The site on this archaeal isoleucine patch superfamily enzyme (carbonic anhydrase/acetyltransferase) posed a mixed chemical problem. Nonpolar side chains spread across its strands, loops and a helix, and a binder had to cover them while accommodating nearby charges and backbone groups. All structures and binding outcomes here were computed, not measured.

Target sequence: MLYPFGDKKPSVPESTFIAETACVIGDVSIGEKSSIWFNSVVRGDRGKIIIGRGCNIQDSAVIHADESNVEIGNGVTIGHGCVMHGCLVKDNALIGMNATILHRAEIGESAIIGAGALVPPGHKIPANSVVFGIPCKHVRTTTEADLQIIKNTLKNYEELTEKYLKMKGKH

Starting 83-residue minibinder: GIDLSGKSLKEQMAFFRNISLDEFLAEAYEVYAETGVELSPEKEREFRRFIEAQWRAYKADPSMGVILTIAEMARAIAEQLRN

The two are predicted to dock like this:
Amino acid sequence: MLYPFGDKKPSVPESTFIAETACVIGDVSIGEKSSIWFNSVVRGDRGKIIIGRGCNIQDSAVIHADESNVEIGNGVTIGHGCVMHGCLVKDNALIGMNATILHRAEIGESAIIGAGALVPPGHKIPANSVVFGIPCKHVRTTTEADLQIIKNTLKNYEELTEKYLKMKGKH
Amino acid sequence: GIDLSGKSLKEQMAFFRNISLDEFLAEAYEVYAETGVELSPEKEREFRRFIEAQWRAYKADPSMGVILTIAEMARAIAEQLRN
């Protein structure tokens, strides 16, 4: 569901799927062919949230702009149950399920955050890094196989997005 | 040890979808033993809980296990708990 906050309301194109039980509130702009899945909350009531094209925000994720704006680039995967709080996430990053990305953290292009990892406030993850742990630490550089997995995930969610949009558009 | 080299992506993902907690823990503890890290009983309980959480994540999204192998994950946890 899309909700205004004051004079701000979400900007969501027709090609982007928003699940019925997802809440998108306030100053939120989402690009083409993205998806926000069930029970997710995207709340731009104390800051701005920008989500690029071709992103998938999986079930039960929380994205909140509080002290810092949230900026998520293109082709970003935000796994189930992630908490994204006032952070910058560059293109093609994969955020593993239940990871927590705190304010002013920056996630580089095509970086992979392992499931359940914590990226502390202000922490900067270089492009093409695989990181993991609480707090997260560098594990290794991404490989071509890793990049292919990111692409496969994006393709899978693009197909799901199209299916769910058709279901909503019928009848 | 678990060796998935030479397996297709589909085969590797099927492996993680079907791996039992006991098999996952056994591999993680083998890696932990190889590190030489000695953890207090409290820290070892933390290690186990972290591994169990990763097992659930890997079964839910097997591609994560292809990217971050059990060995890489277990070594990282053991090293962090040492500090």

A script made each mutant from the baseline, the best design up to that point. Every edit was in the binder, and every residue mentioned with a number above 83 is the target's.

Introducing A57G+L68D+I77V sharply lowered predicted affinity. Binder A57 had rested on target M97, L68 on F132 and V139, and I77 on F132. The mutant could not be placed reliably, but burying a carboxylate among nonpolar groups was a likely cost, as was trimming the other side chains.

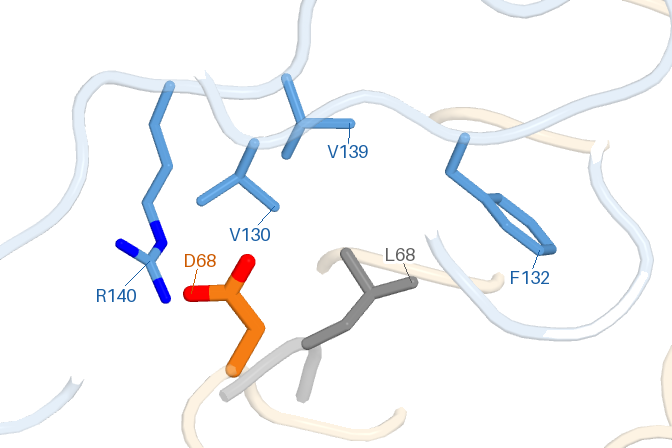
L68D overlaid on the baseline pose, with the old side chain gray, the new one orange, and target V130, F132, V139 and R140 blue. In every panel, a dashed line is a polar contact in that particular model; the description keeps to bonds found in a majority of the models.

Carrying A60L+E72Q, the modelled complex appeared more stable, and this became the baseline. Leucine kept the contact with target M97, glutamine stayed on V139 without the salt bridge to R140, and binder L68 gained V130. Fuller coverage of the methionine may have helped, though neither edit was tested alone.

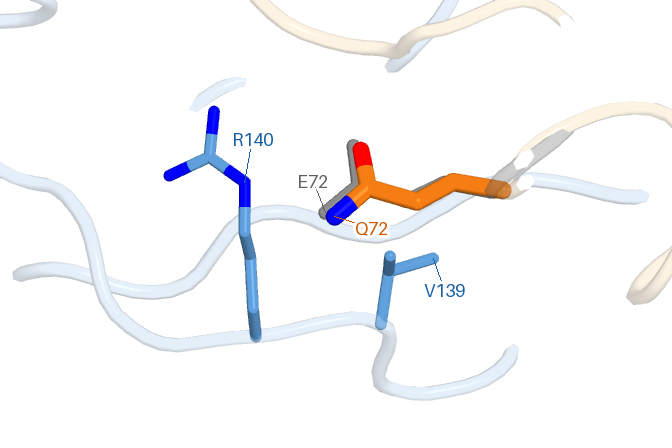
E72Q beside target V139 and R140.

With L60F+L68F+Q72E, the binder was predicted to bind far less tightly. The leucines had covered target M97 and the V130, F132 and V139 cluster, with Q72 also on V139. No dependable pose emerged; perhaps rigid rings could not fit where the leucines had.

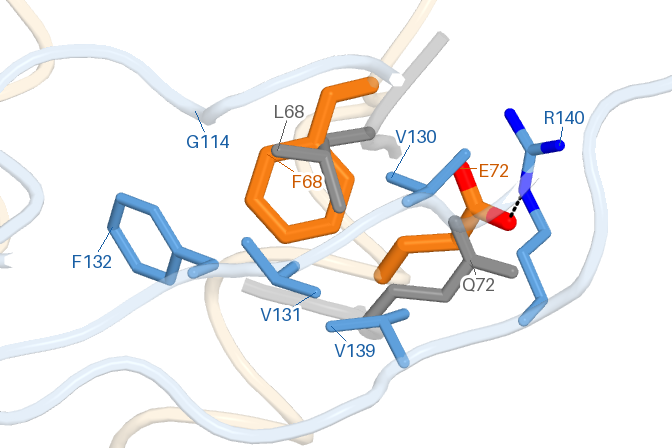
L68F+Q72E near target V130, F132, V139 and R140.

Introducing S63A+A74T raised predicted affinity, and both edits were kept. Position 63 only grazed target I149 before and after, and position 74 had no consistent partner on the target, so the contacts did not explain the gain.

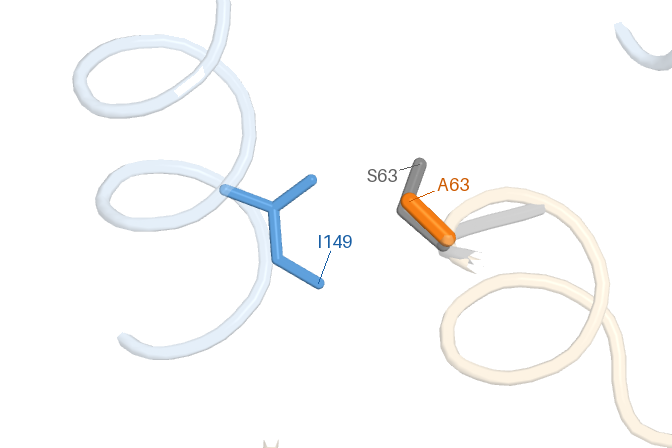
S63A beside target I149.

Carrying Q72W+A76L, the modelled complex looked much less stable than the baseline. The larger side chains still met target V139 and F132, respectively, and binder Q80 gained a hydrogen bond to the P135 backbone. However, V66 lost I149, I67 lost D146 and L68 lost V130, suggesting that the bulk had shifted the neighbouring segment.

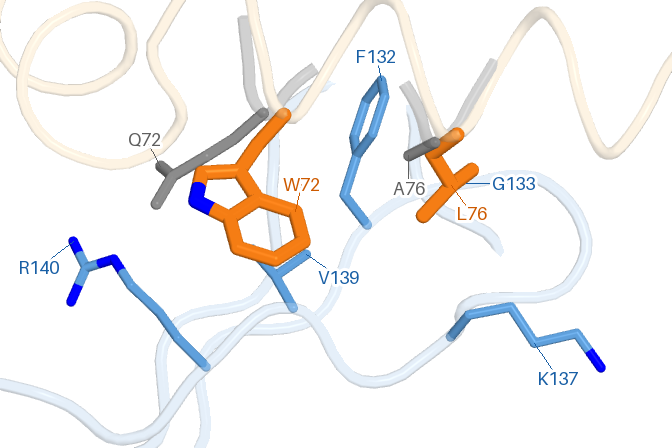
Q72W+A76L near target F132, K137, V139 and R140.

With F50I+I67K, predicted binding was far weaker. F50 had only brushed target I134, whereas I67 had nestled among I112, V130, D146 and I149, its backbone hydrogen-bonded to R140. The new arrangement was uncertain, but desolvating a lysine in that largely nonpolar pocket was probably expensive, even beside an aspartate.

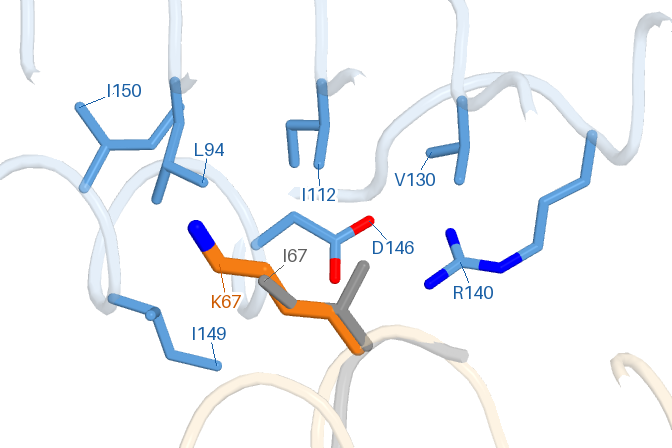
I67K overlaid on the baseline pose among target I112, V130, R140, D146 and I149.

Introducing Q54Y+I67W greatly reduced computed affinity. Q54 had hydrogen-bonded to the target's A115 backbone while leaning on F132, a geometry tyrosine would struggle to copy, and tryptophan may have overfilled the pocket around binder I67. There was no reliable pose to check either idea against.

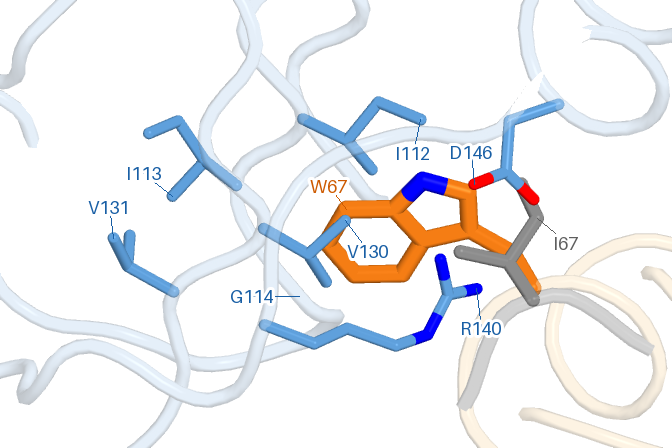
I67W overlaid on the baseline pose near target I112, V130, R140 and D146.

Carrying Q54R+A57F+V66M, the complex was predicted to be far less stable. The original residues had met target A115 and F132, M97, and I149, respectively. Every replacement was larger, so crowding was plausible, although the mutant found no convincing placement.

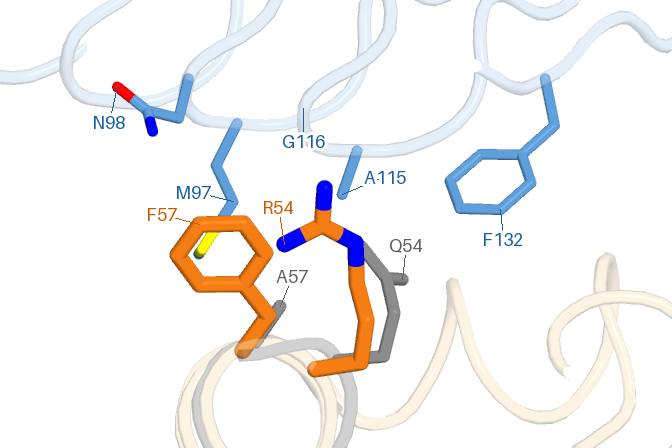
Q54R+A57F near target M97, A115 and F132.

With D61N+Q80F, the binder appeared to bind less tightly in the model. Phenylalanine lay against target G133 and I134 but could not make glutamine's hydrogen bond to the I134 backbone, possibly a poor trade. Position 61 also lost its faint touch on M97, and binder I67 lost D146, while A63 settled onto I149.

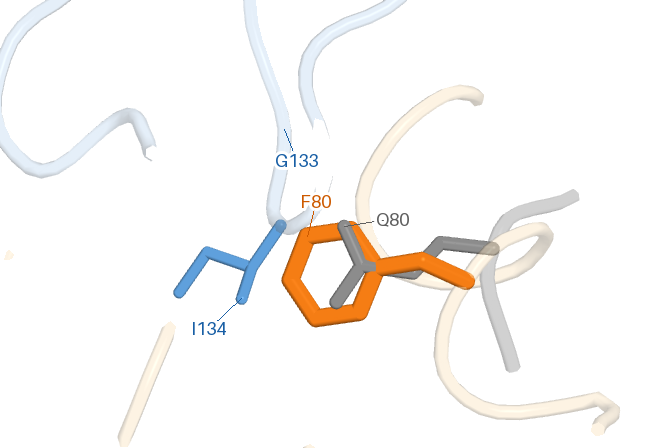
Q80F beside target G133 and I134.

Introducing D61M+I77N cut predicted affinity steeply. D61 had merely skimmed target M97, while I77 had pressed on F132. Putting a polar amide against that ring seemed the likelier cost, but the new contacts could not be assigned.

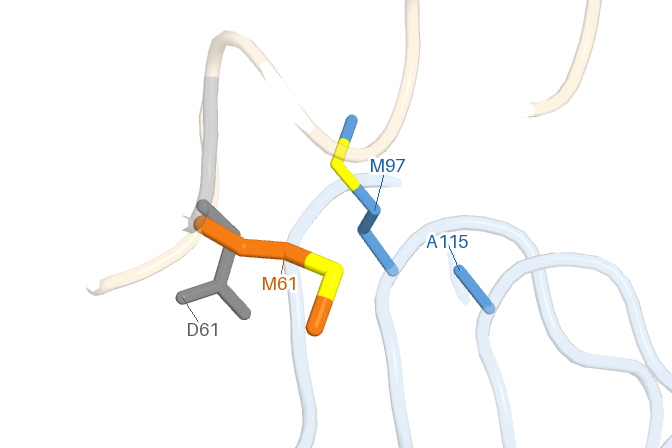
D61M overlaid on the baseline pose near target M97 and A115.

Carrying F50I+L68F, the computed complex appeared much less stable. Position 50 lost its light contact with target I134. F68 retained F132 and V139, but both it and binder I67 lost V130, while Q80 gained a hydrogen bond to the P135 backbone. The ring may have fitted this strand surface less closely than leucine.

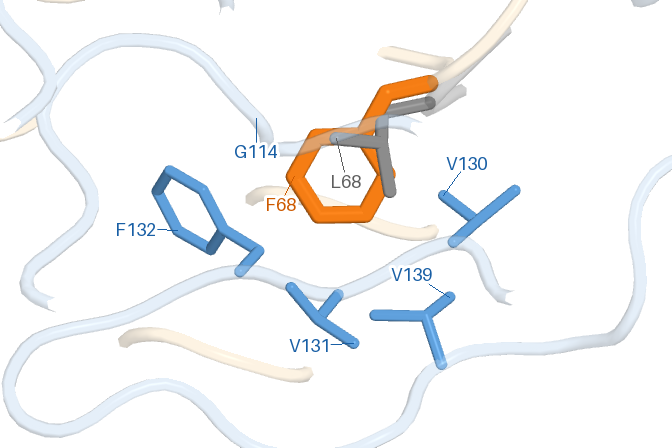
L68F among target V130, F132 and V139.

With D61V+Q72E, the binder was expected to bind far less tightly. Valine grazed target M97 as aspartate had, and glutamate kept V139 while restoring the R140 salt bridge. These contacts did not account for the loss, though D61 may have mattered to the binder's own loop.

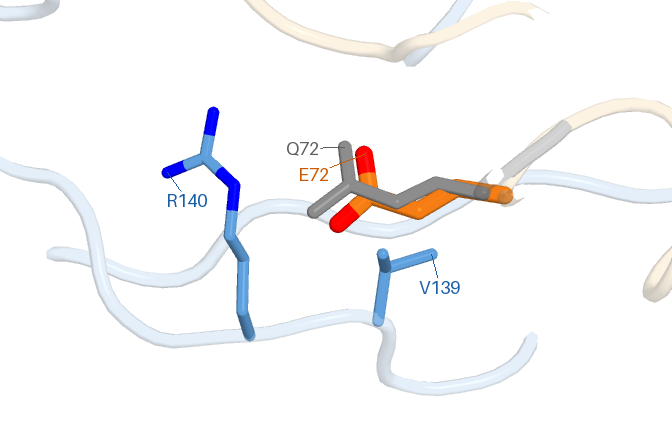
Q72E beside target V139 and R140.

Introducing L60P+I67V lowered modelled affinity by a wide margin. L60 had covered target M97, and I67 had occupied the pocket by I112 and I149. Proline could have distorted its helix and valine underfilled the pocket, but no trustworthy pose was available to show either.

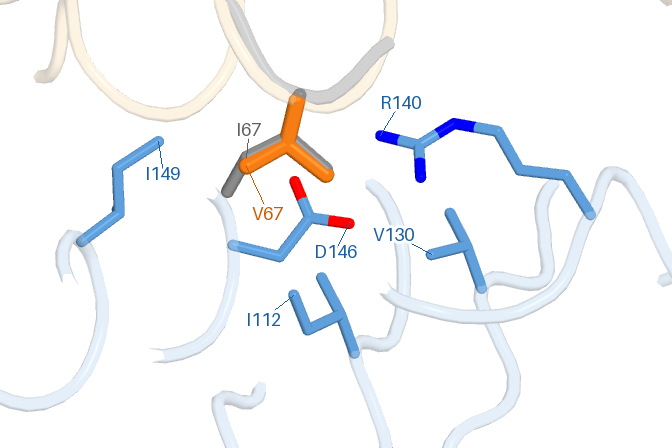
I67V among target I112, V130, R140, D146 and I149.

Carrying L9K+I77V, the predicted complex was far less stable than the baseline. Lysine still reached target I149, but brought a charge toward that nonpolar side chain, and the shorter V77 nearly lost F132. Either change could have weakened hydrophobic burial.

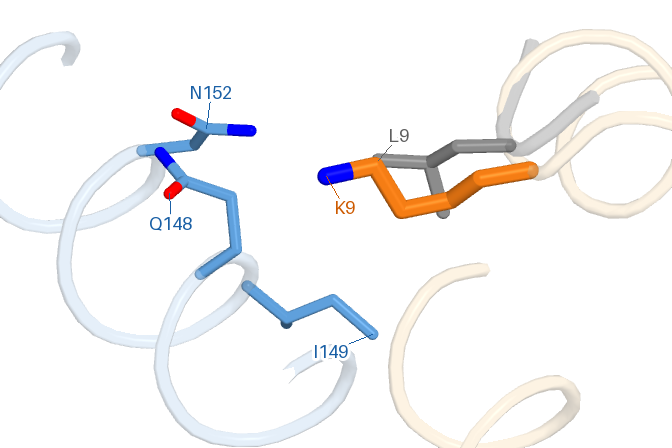
L9K near target Q148, I149 and N152.

With A57V+I77V, computed binding was weaker. V77 again scarcely reached target F132. V57 stayed on M97, now joined by binder D61, but Q54 lost its hydrogen bond to the A115 backbone and I67 lost D146. The branched valine at 57 may have nudged its helix away.

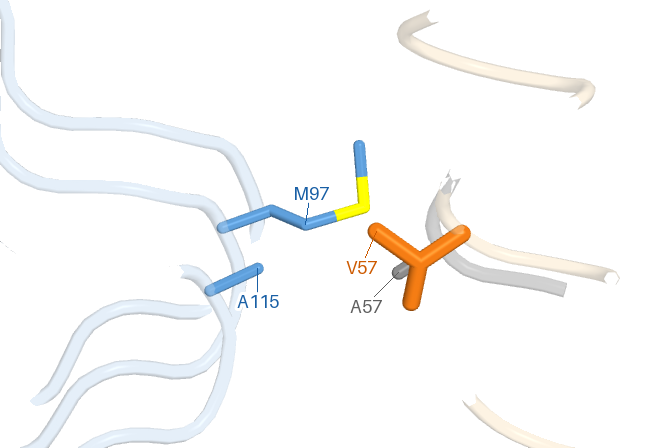
A57V beside target M97 and A115.

Introducing K10E+F50W+Q72E raised predicted affinity and gave a new baseline. Where phenylalanine had hardly reached target I134, tryptophan spread over F132, G133 and I134. E72 regained the R140 salt bridge, and position 10 still had no steady contact. Binder M64 added L94 and I112, and Q80 bonded to the P135 backbone, although I67 and L68 lost V130. The broad indole was an attractive explanation, but its contribution was not isolated.

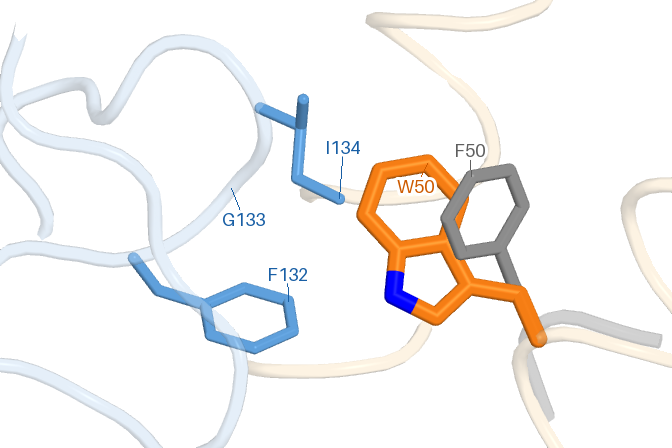
F50W beside target F132, G133 and I134.

Carrying W50N+I67N, the modelled complex appeared far less stable. N50 let go of target F132, G133 and I134. N67 kept I112, I149 and the backbone bond to R140, and even hydrogen-bonded to D146. Elsewhere, binder L9, A63 and E72 gained packing on Q148, I149 and R140, respectively, while M64 lost L94 and I112 and Q80 lost G133. The new interactions apparently could not replace the lost nonpolar surface.

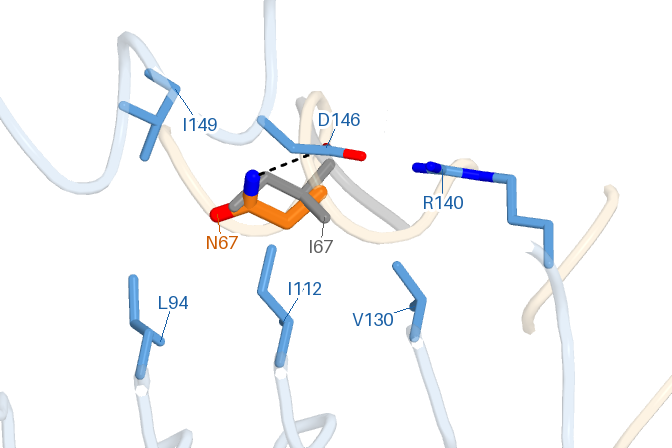
I67N among target I112, V130, R140, D146 and I149.

The best design overall was therefore K10E+F50W+A60L+S63A+A74T, with position 72 back at its original glutamate. It was predicted to bind far better than the start, with a confidently modelled interface.

Final sequence: GIDLSGKSLEEQMAFFRNISLDEFLAEAYEVYAETGVELSPEKEREFRRWIEAQWRAYKLDPAMGVILTIAEMTRAIAEQLRN

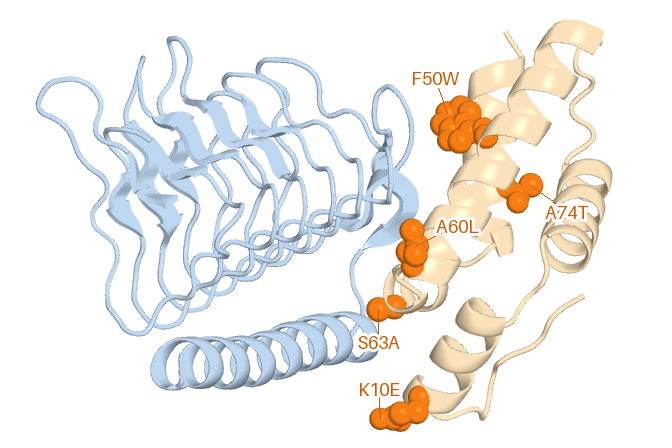
The whole final complex, with the target pale blue, the binder pale orange and side chains that differ from the start as orange spheres.

The predictions favored a closely fitted nonpolar face around target F132: a broad aromatic at binder position 50, leucine at 68 and isoleucine at 77, supported by M73 and a small A76. Beside it, they favored isoleucine at 67 in the pocket by target I112 and I149, flanked by binder L9, M64 and V66, and a small A57 with a larger L60 over target M97. Polar side chains suited particular partners, with binder Q54 and Q80 bonding to the target's backbone, while both glutamate and glutamine at 72 appeared in improved designs.

The edits to avoid were inferred from combinations, so blame on any one remained tentative. Predicted binding fell in mutants that put charged or polar groups at 9, 50, 67, 68 or 77, rings at 67 or 68, or extra bulk at 54, 57, 72 or 76. It also fell in those that shortened I67 or I77, replaced D61 or Q80, or put glycine or proline in the helix facing target M97.